A phenylalanine sits on a loop between two strands of a zinc/iron-chelating domain-containing protein from Thermoprotei, and a 73-residue minibinder gathers a strand and two helices around its ring. Every structure and outcome described here is a computational prediction, and none has been checked in the lab.

Target sequence: MLSILENNEFCKKCGRCCINTEMILTVEDIQRLASLGYRVEDYAEYRDGYLRLRNIDGHCIFYDPASGLCRVYKYRPIGCRLYPIVFYVDFEGVTVDEYCPQSHLITKEDLRKALKLRDRILRGLIKA

Starting binder: QPPLVVYITRREARAFRRAMREARSEAEARRVFRAFIRRLAGLPGSRRLRERLRRLERRFRRGLGQLRLEVID

Folding the sequences together gives this model.
């Protein structure tokens, strides 16, 4: 598994990466969310050169602060599904973001799998 | 605080290490280091991670001690 956090009970209720999110969106993410009825202009904005999730009141628009849950958890953008693994555009590398409370659970095999997905993710980026 | 670990290909690690070895002045070494750190800032992470990268960029000598490259290919 690229991230053992997906479908994890702790991760579902954590929401830390939804706070002041900077998660980038791909064309595949836009298409997936469109199939659920979401319009891109309602949840995304261009920021720092790329289309990214939009924040409202300091958190991702899909994060519900009352419940602590993401409304689209099973359909999250690829950036959210790979977090805490973070890619770099300009070279073949990744790091683990310690801000995630479960970052210590990421293995070297997870990192290798993430590197294999890099080219696919980069081809899907939406630049301004 | 433990170092920031970046997991990269052998090719990328060799390129950075070569550029640092070939730098003929502290100013050149700083430029090589800053260019590398700026390449790390390109995609999503937390605000905390982004701030850490900026601190590494600003604090050249401390930043070198706080950065660890691990080859995973």

That ring is the target's F91, contacted by binder residues V6, I8, E12, R39 and L40. Beside it, the binder's first strand pairs with the target's backbone at V94. The binder loop carrying L43, P44 and S46 runs across target I24, F87 and D97, while binder E70 and I72 meet the target helix spanning K108 to L115. A script chooses the substitutions, and each variant is built from and compared with the best design so far, called the parent.

What happens with Y7→I, in the binder's first strand? The variant underperforms the parent in silico. Isoleucine keeps the backbone hydrogen bond to target V94 and still lies against V94 and L111, so the local contacts do not explain the result. Elsewhere, binder E70 loses its salt bridge to target K108, which may contribute.

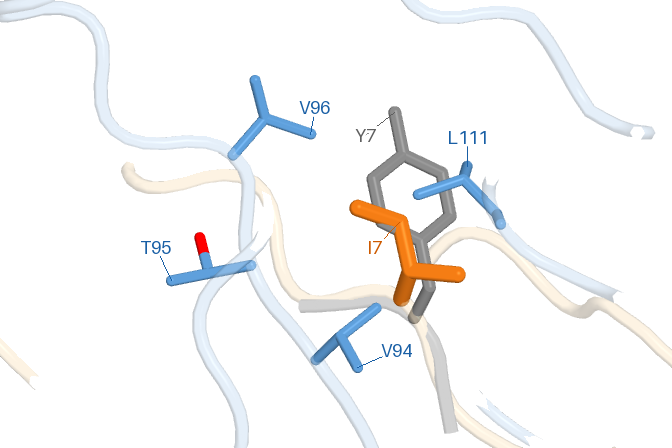
Y7→I near target V94, T95, V96 and L111, with the old side chain gray, the new one orange and target residues blue. In every panel, a dashed line is a polar contact in that particular model; the text follows the consensus of the predictions, so the two can differ.

How do V5→A, R11→E and I72→R fare together? They underperform by a wide margin, and the binder can no longer be placed reliably. In the parent, R11 forms a salt bridge with target E92, and I72 rests against target L111, R112 and L115. The substitutions would put like charges together at both sites, a plausible cause, though none of the three is tested alone.

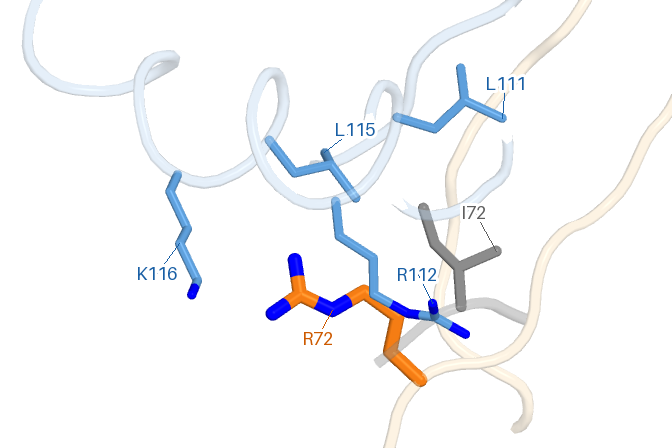
I72→R laid onto the parent's pose, beside target L111, R112, L115 and K116.

What does G42→A do in the loop after the binder's second helix? It outperforms the parent in silico and is carried forward. Glycine only grazes target Y50, R52 and V89, and alanine only grazes Y50 and R52, so new packing is not the explanation. Alanine allows fewer backbone conformations than glycine and may help hold the loop in shape.

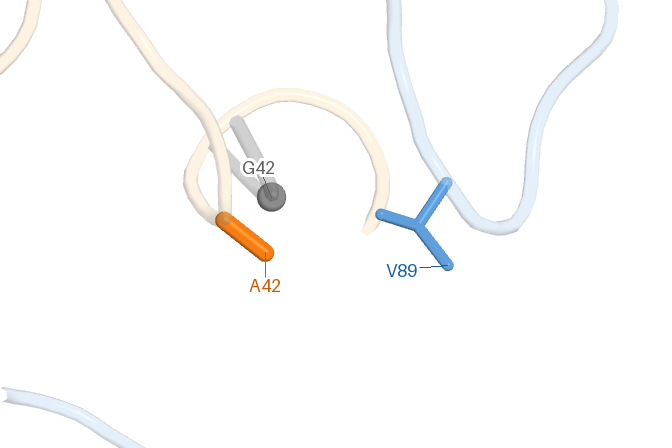
G42→A next to target V89.

What comes of combining F36→L, R39→K, L43→E and R50→K? This variant underperforms badly. Binder K39 gains a salt bridge to target D90, and binder E43 gains one to target R52, but binder positions 6, 36 and 39 all lose contact with target F91. Position 43 also gives up its packing against target F87 and Y88. The new charge pairs apparently cannot make up for the lost cover on these aromatic rings.

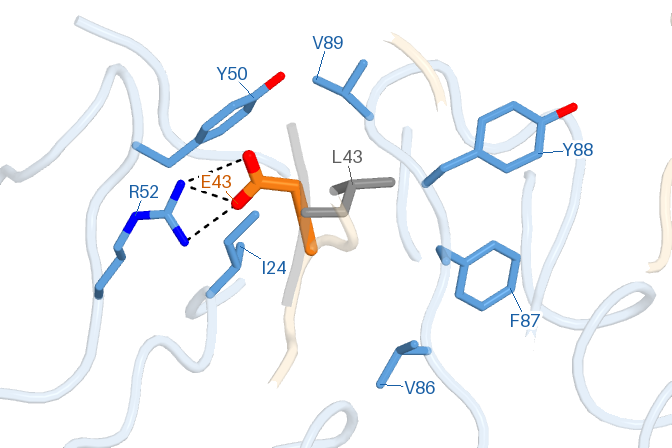
L43→E among target I24, R52, F87, Y88 and V89.

And L40→F, P44→R, R48→E and L49→I? The set underperforms in silico. Binder F40 keeps the leucine's partners, target Y88 and F91. Binder R44 reaches target Y83 but leaves I24 and V86, and binder I49 also leaves V86. Nearby, binder S46 loses its backbone hydrogen bond to target D97. The loop seems less well seated, although no single substitution can be blamed.

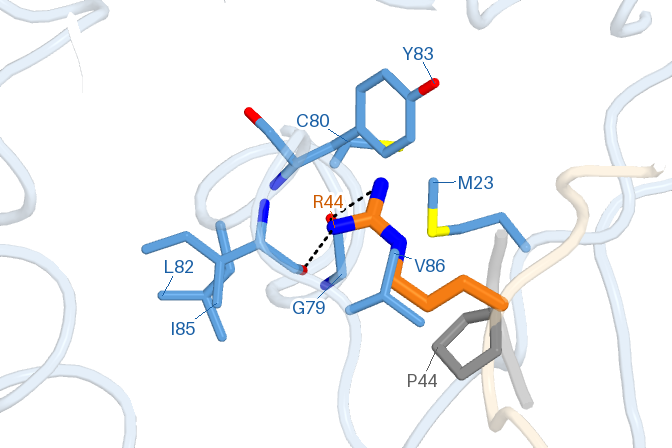
P44→R with target M23, G79, Y83 and V86.

How does L49→M, in the binder's third helix, compare? It underperforms the parent. Leucine touches target V86 and D97, whereas methionine keeps only D97. Binder S46 again loses its backbone bond to D97, along with its contact with target Y99. In this parent, the longer, more flexible side chain may disturb the neighbouring loop.

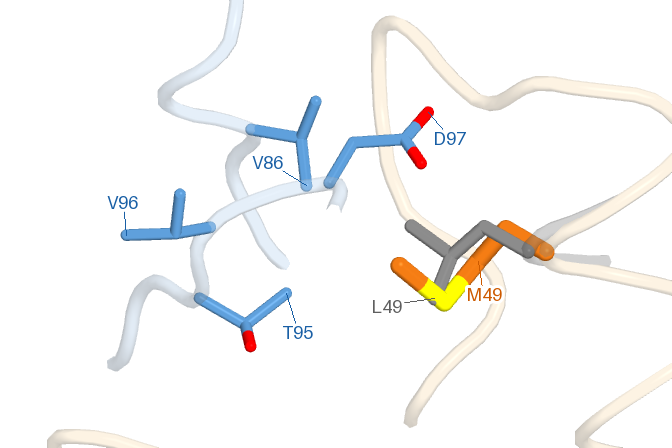
L49→M beside target V86, T95, V96 and D97.

What about adding a methyl group with S46→T? In silico, the variant underperforms. Threonine still hydrogen-bonds to target D97 and touches Y99, and it adds a contact with Y83, but the backbone bond that serine made to D97 is gone. With the loop arranged as it is here, that looks like a poor trade.

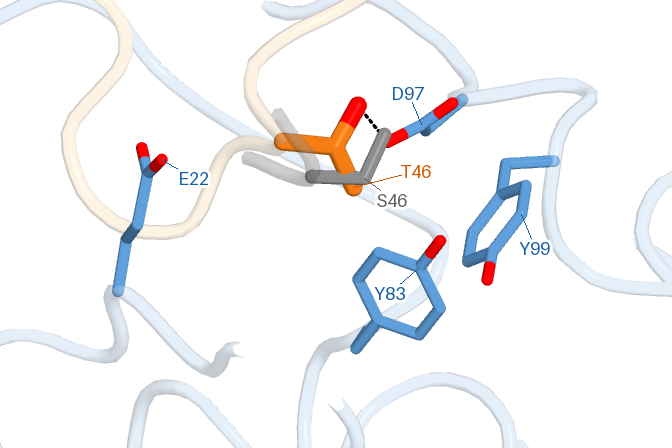
S46→T near target E22, Y83, D97 and Y99.

Where do F36→L, P44→F and R48→H lead? Together they outperform the parent in silico, and this variant takes its place. The proline touched target M23, I24 and V86. Phenylalanine keeps M23 and I24 and reaches into a largely hydrophobic pocket of I78, G79, F87, I121, L122 and L125. New backbone hydrogen bonds join binder F44 to target F87 and binder A42 to target V89.

Meanwhile, binder H48 settles against target Y99, which the arginine only brushed, and binder L36 stays on target F91. Burying an aromatic ring while pairing the backbone beside it is the likeliest source of the gain, but the three substitutions are not separated.

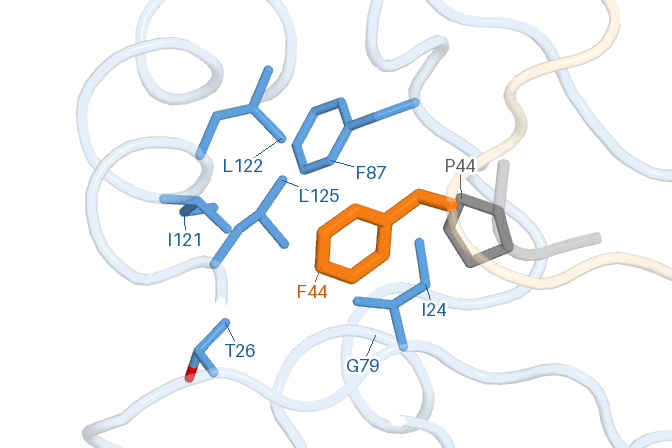
P44→F among target I24, G79, F87, I121, L122 and L125.

What is the effect of E12→A in the binder's first helix? It underperforms the new parent. The glutamate sits close to the like charge of target E92, but it also lies against F91 and E92 and hydrogen-bonds to the E92 backbone. Alanine hardly reaches either residue. Those contacts appear to be worth more than relief from the repulsion.

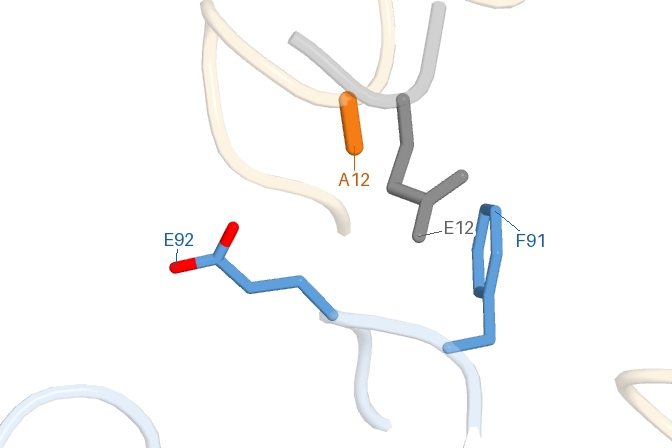
E12→A beside target F91 and E92.

How does the trio V6→I, A27→E and L49→M perform? It runs level with the parent, which stays in place. Binder position 6 keeps target Y88 but loses F91, position 49 keeps target D97 but loses V86 and T95, and position 27 has no lasting contact either way. These losses do not show up in the outcome.

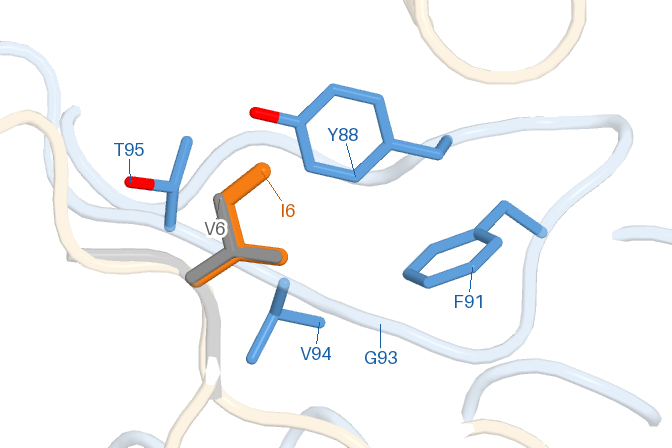
V6→I with target Y88, F91, G93, V94 and T95.

What follows from L43→H, F44→L, S46→T and L49→M? The combination underperforms in silico. Binder L44 merely brushes target M23, leaving the pocket and losing the backbone bond to F87, and binder H43 gives up firm contact with target Y88. Binder T46 and M49 both still reach target D97. The vacated pocket is the most plausible cause, though four positions change at once.

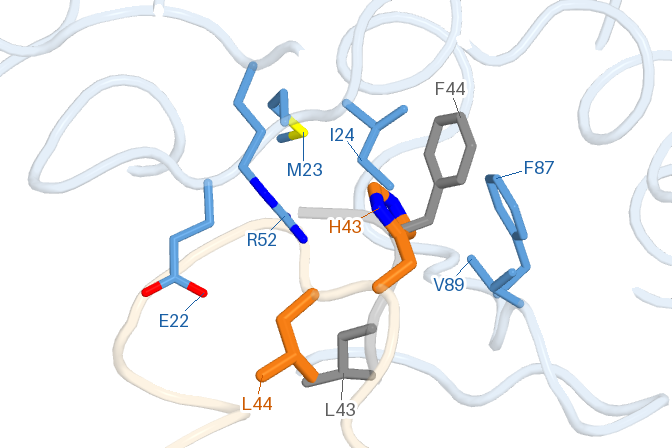
F44→L and L43→H near target M23, I24, F87 and V89, with the parent laid onto the variant's pose.

What happens under S46→E, R50→K and I72→Q? The variant underperforms severely, with no dependable prediction of how it sits. In the parent, S46 hydrogen-bonds to target D97, R50 pairs with target E22, and I72 leans on target K108 and R112. Lysine preserves its position's charge, but glutamate would face the acidic D97, and glutamine would make a nonpolar contact polar. Either could contribute.

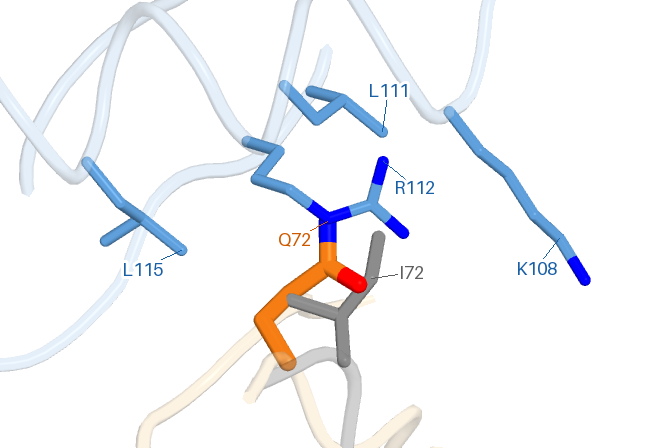
I72→Q beside target K108, L111, R112 and L115.

What does V6→I do by itself? It matches the parent in silico and is not kept. Isoleucine retains valine's contacts with target Y88 and F91 and extends to G93. There seems to be room for an extra carbon, with little reward for supplying it.

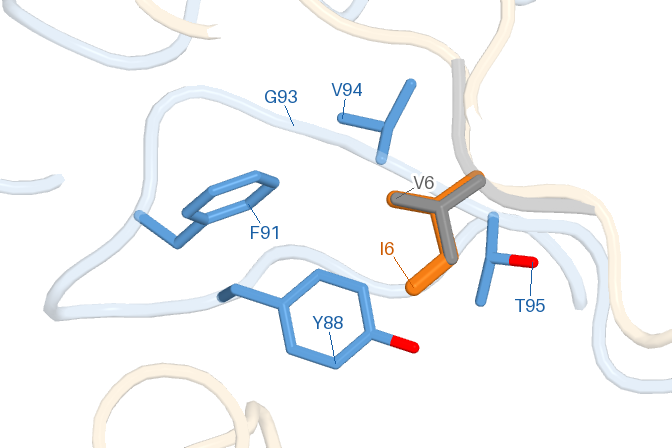
V6→I near target Y88, F91 and G93.

How does T9→Y, just past the binder's first strand, turn out? It underperforms. Threonine pairs its backbone with target E92 and makes a further hydrogen bond to it, while tyrosine only rests against that residue. Binder E12 loses its hydrogen bond and packing there too. The bulky ring probably disrupts a close polar fit.

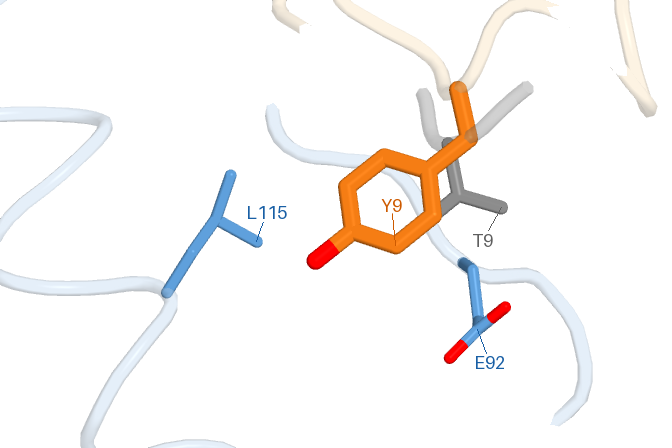
T9→Y with target E92 and L115.

And L53→M, in the binder's third helix? The computed outcome is about the same, so the parent stands. Both side chains make only glancing contact with target Y88, as expected of a position on the fringe of the interface.

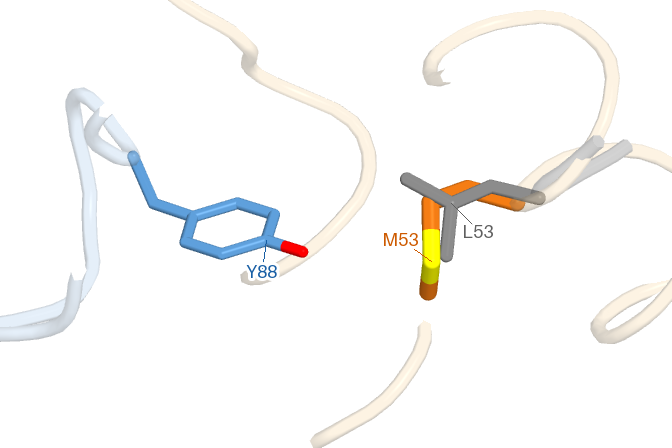
L53→M next to target Y88.

How does L49→M behave alone in the current parent? This time it neither outperforms nor underperforms, and leucine stays. Methionine keeps target T95 and D97 and drops V86. The same substitution was costly earlier, when binder S46 lost its backbone bond to target D97 and its contact with Y99. This parent already lacks both, which may explain the difference.

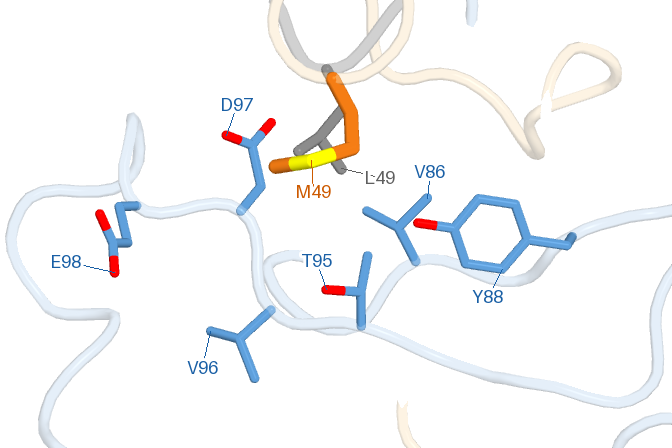
L49→M among target V86, Y88, T95 and D97.

What if V6→I, I8→V, S46→T and L49→M arrive together? They outperform the parent in silico, and all four are carried forward. Binder position 46 moves from target V86 and D97 to C17 and T21, and binder G45 gains a backbone hydrogen bond with target E22. In the binder's strand, I6 adds target G93, V8 stays on target F91, and L4 picks up target T95. Binder M49 holds target T95 and D97.

There are losses too, including the salt bridge from binder R52 to target E98. Still, the loop appears to find a better seat. Three of these substitutions were neutral or unfavorable alone and I8→V is never isolated, so the gain can only be assigned to the set.

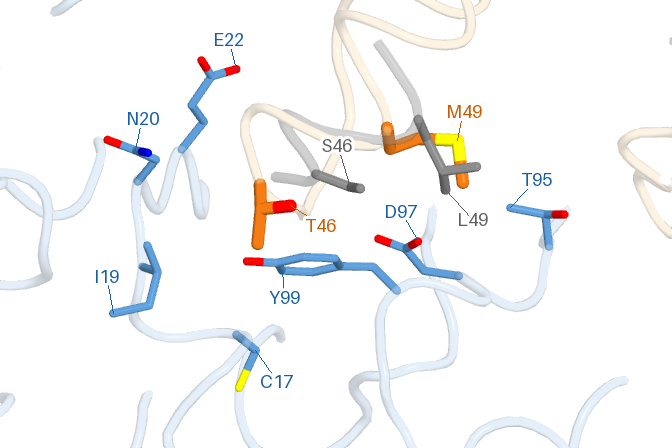
S46→T and L49→M with target C17, N20, E22, T95 and D97.

What do V8→Y, L36→I, R39→H and F44→W produce? The result underperforms by a large margin. Tryptophan contacts target I78, G79, F87 and I121 but loses M23, I24, L122, L125 and the backbone bond to F87. Binder A42 loses its bond to target V89, binder H39 lacks arginine's bond to target D90, and binder I36 scarcely reaches target F91. The larger ring at 44 may displace the loop, though the other substitutions could share the blame.

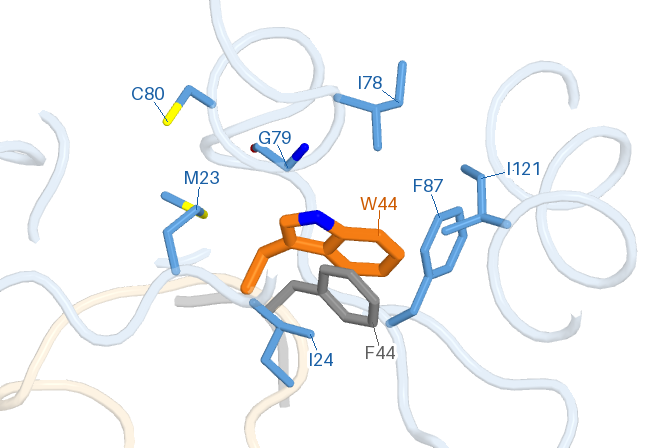
F44→W among target M23, I24, I78, G79, F87 and I121.

How do L4→N, V8→G, T46→A and E70→D fare? They greatly underperform in silico, and the binder's placement becomes uncertain. In the parent, these positions meet target T95, F91, the C17 and T21 patch, and K108, respectively. Shorter or more polar side chains could weaken all those contacts together, and glycine may also destabilize the strand.

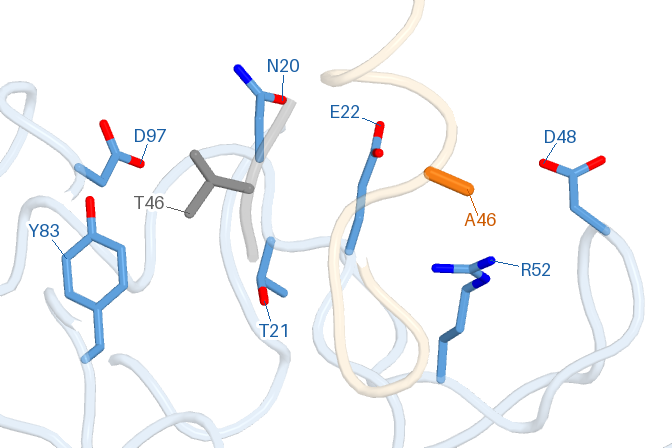
T46→A laid onto the parent's pose, near target N20, T21, E22 and Y83.

The best design overall carries V6→I, I8→V, F36→L, G42→A, P44→F, S46→T, R48→H and L49→M. It far outperforms the starting binder in silico, and its interface is predicted with confidence.

Final binder: QPPLVIYVTRREARAFRRAMREARSEAEARRVFRALIRRLAALFGTRHMRERLRRLERRFRRGLGQLRLEVID

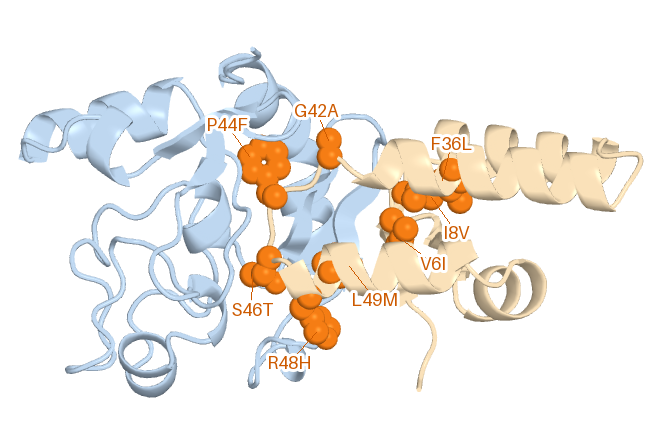
The whole final complex, with the target pale blue, the binder pale orange and side chains that differ from the start as orange spheres.

For this target, the predictions favor covering two hydrophobic sites. The pocket formed by target M23, I24, F87, I121, L122 and L125 is best served by phenylalanine at binder position 44, as variants with arginine, leucine or tryptophan there all underperform, albeit alongside other substitutions. Target Y88 and F91 suit nonpolar side chains at binder positions 6, 8, 36 and 40, flanked by E12 and R39.

Backbone pairing ties these sites together, with binder Y7 and T9 meeting target V94 and E92, and binder A42, F44 and G45 meeting target V89, F87 and E22. Single substitutions favor tyrosine at 7, threonine at 9, glutamate at 12 and alanine at 42. Binder position 46 suits a small hydroxyl side chain and position 49 leucine or methionine, with the choice depending on their neighbours. At the rim, the favored design pairs binder R11, R50 and E70 with target E92, E22 and K108, and keeps a nonpolar residue at 72.

The predictions disfavor uncovering target F91, replacing binder L43 with a polar residue, adding bulk at the expense of backbone hydrogen bonds, and trimming several contacts at once. Combinations that bring new like charges up against target E92, D97 or R112 are among the least favored.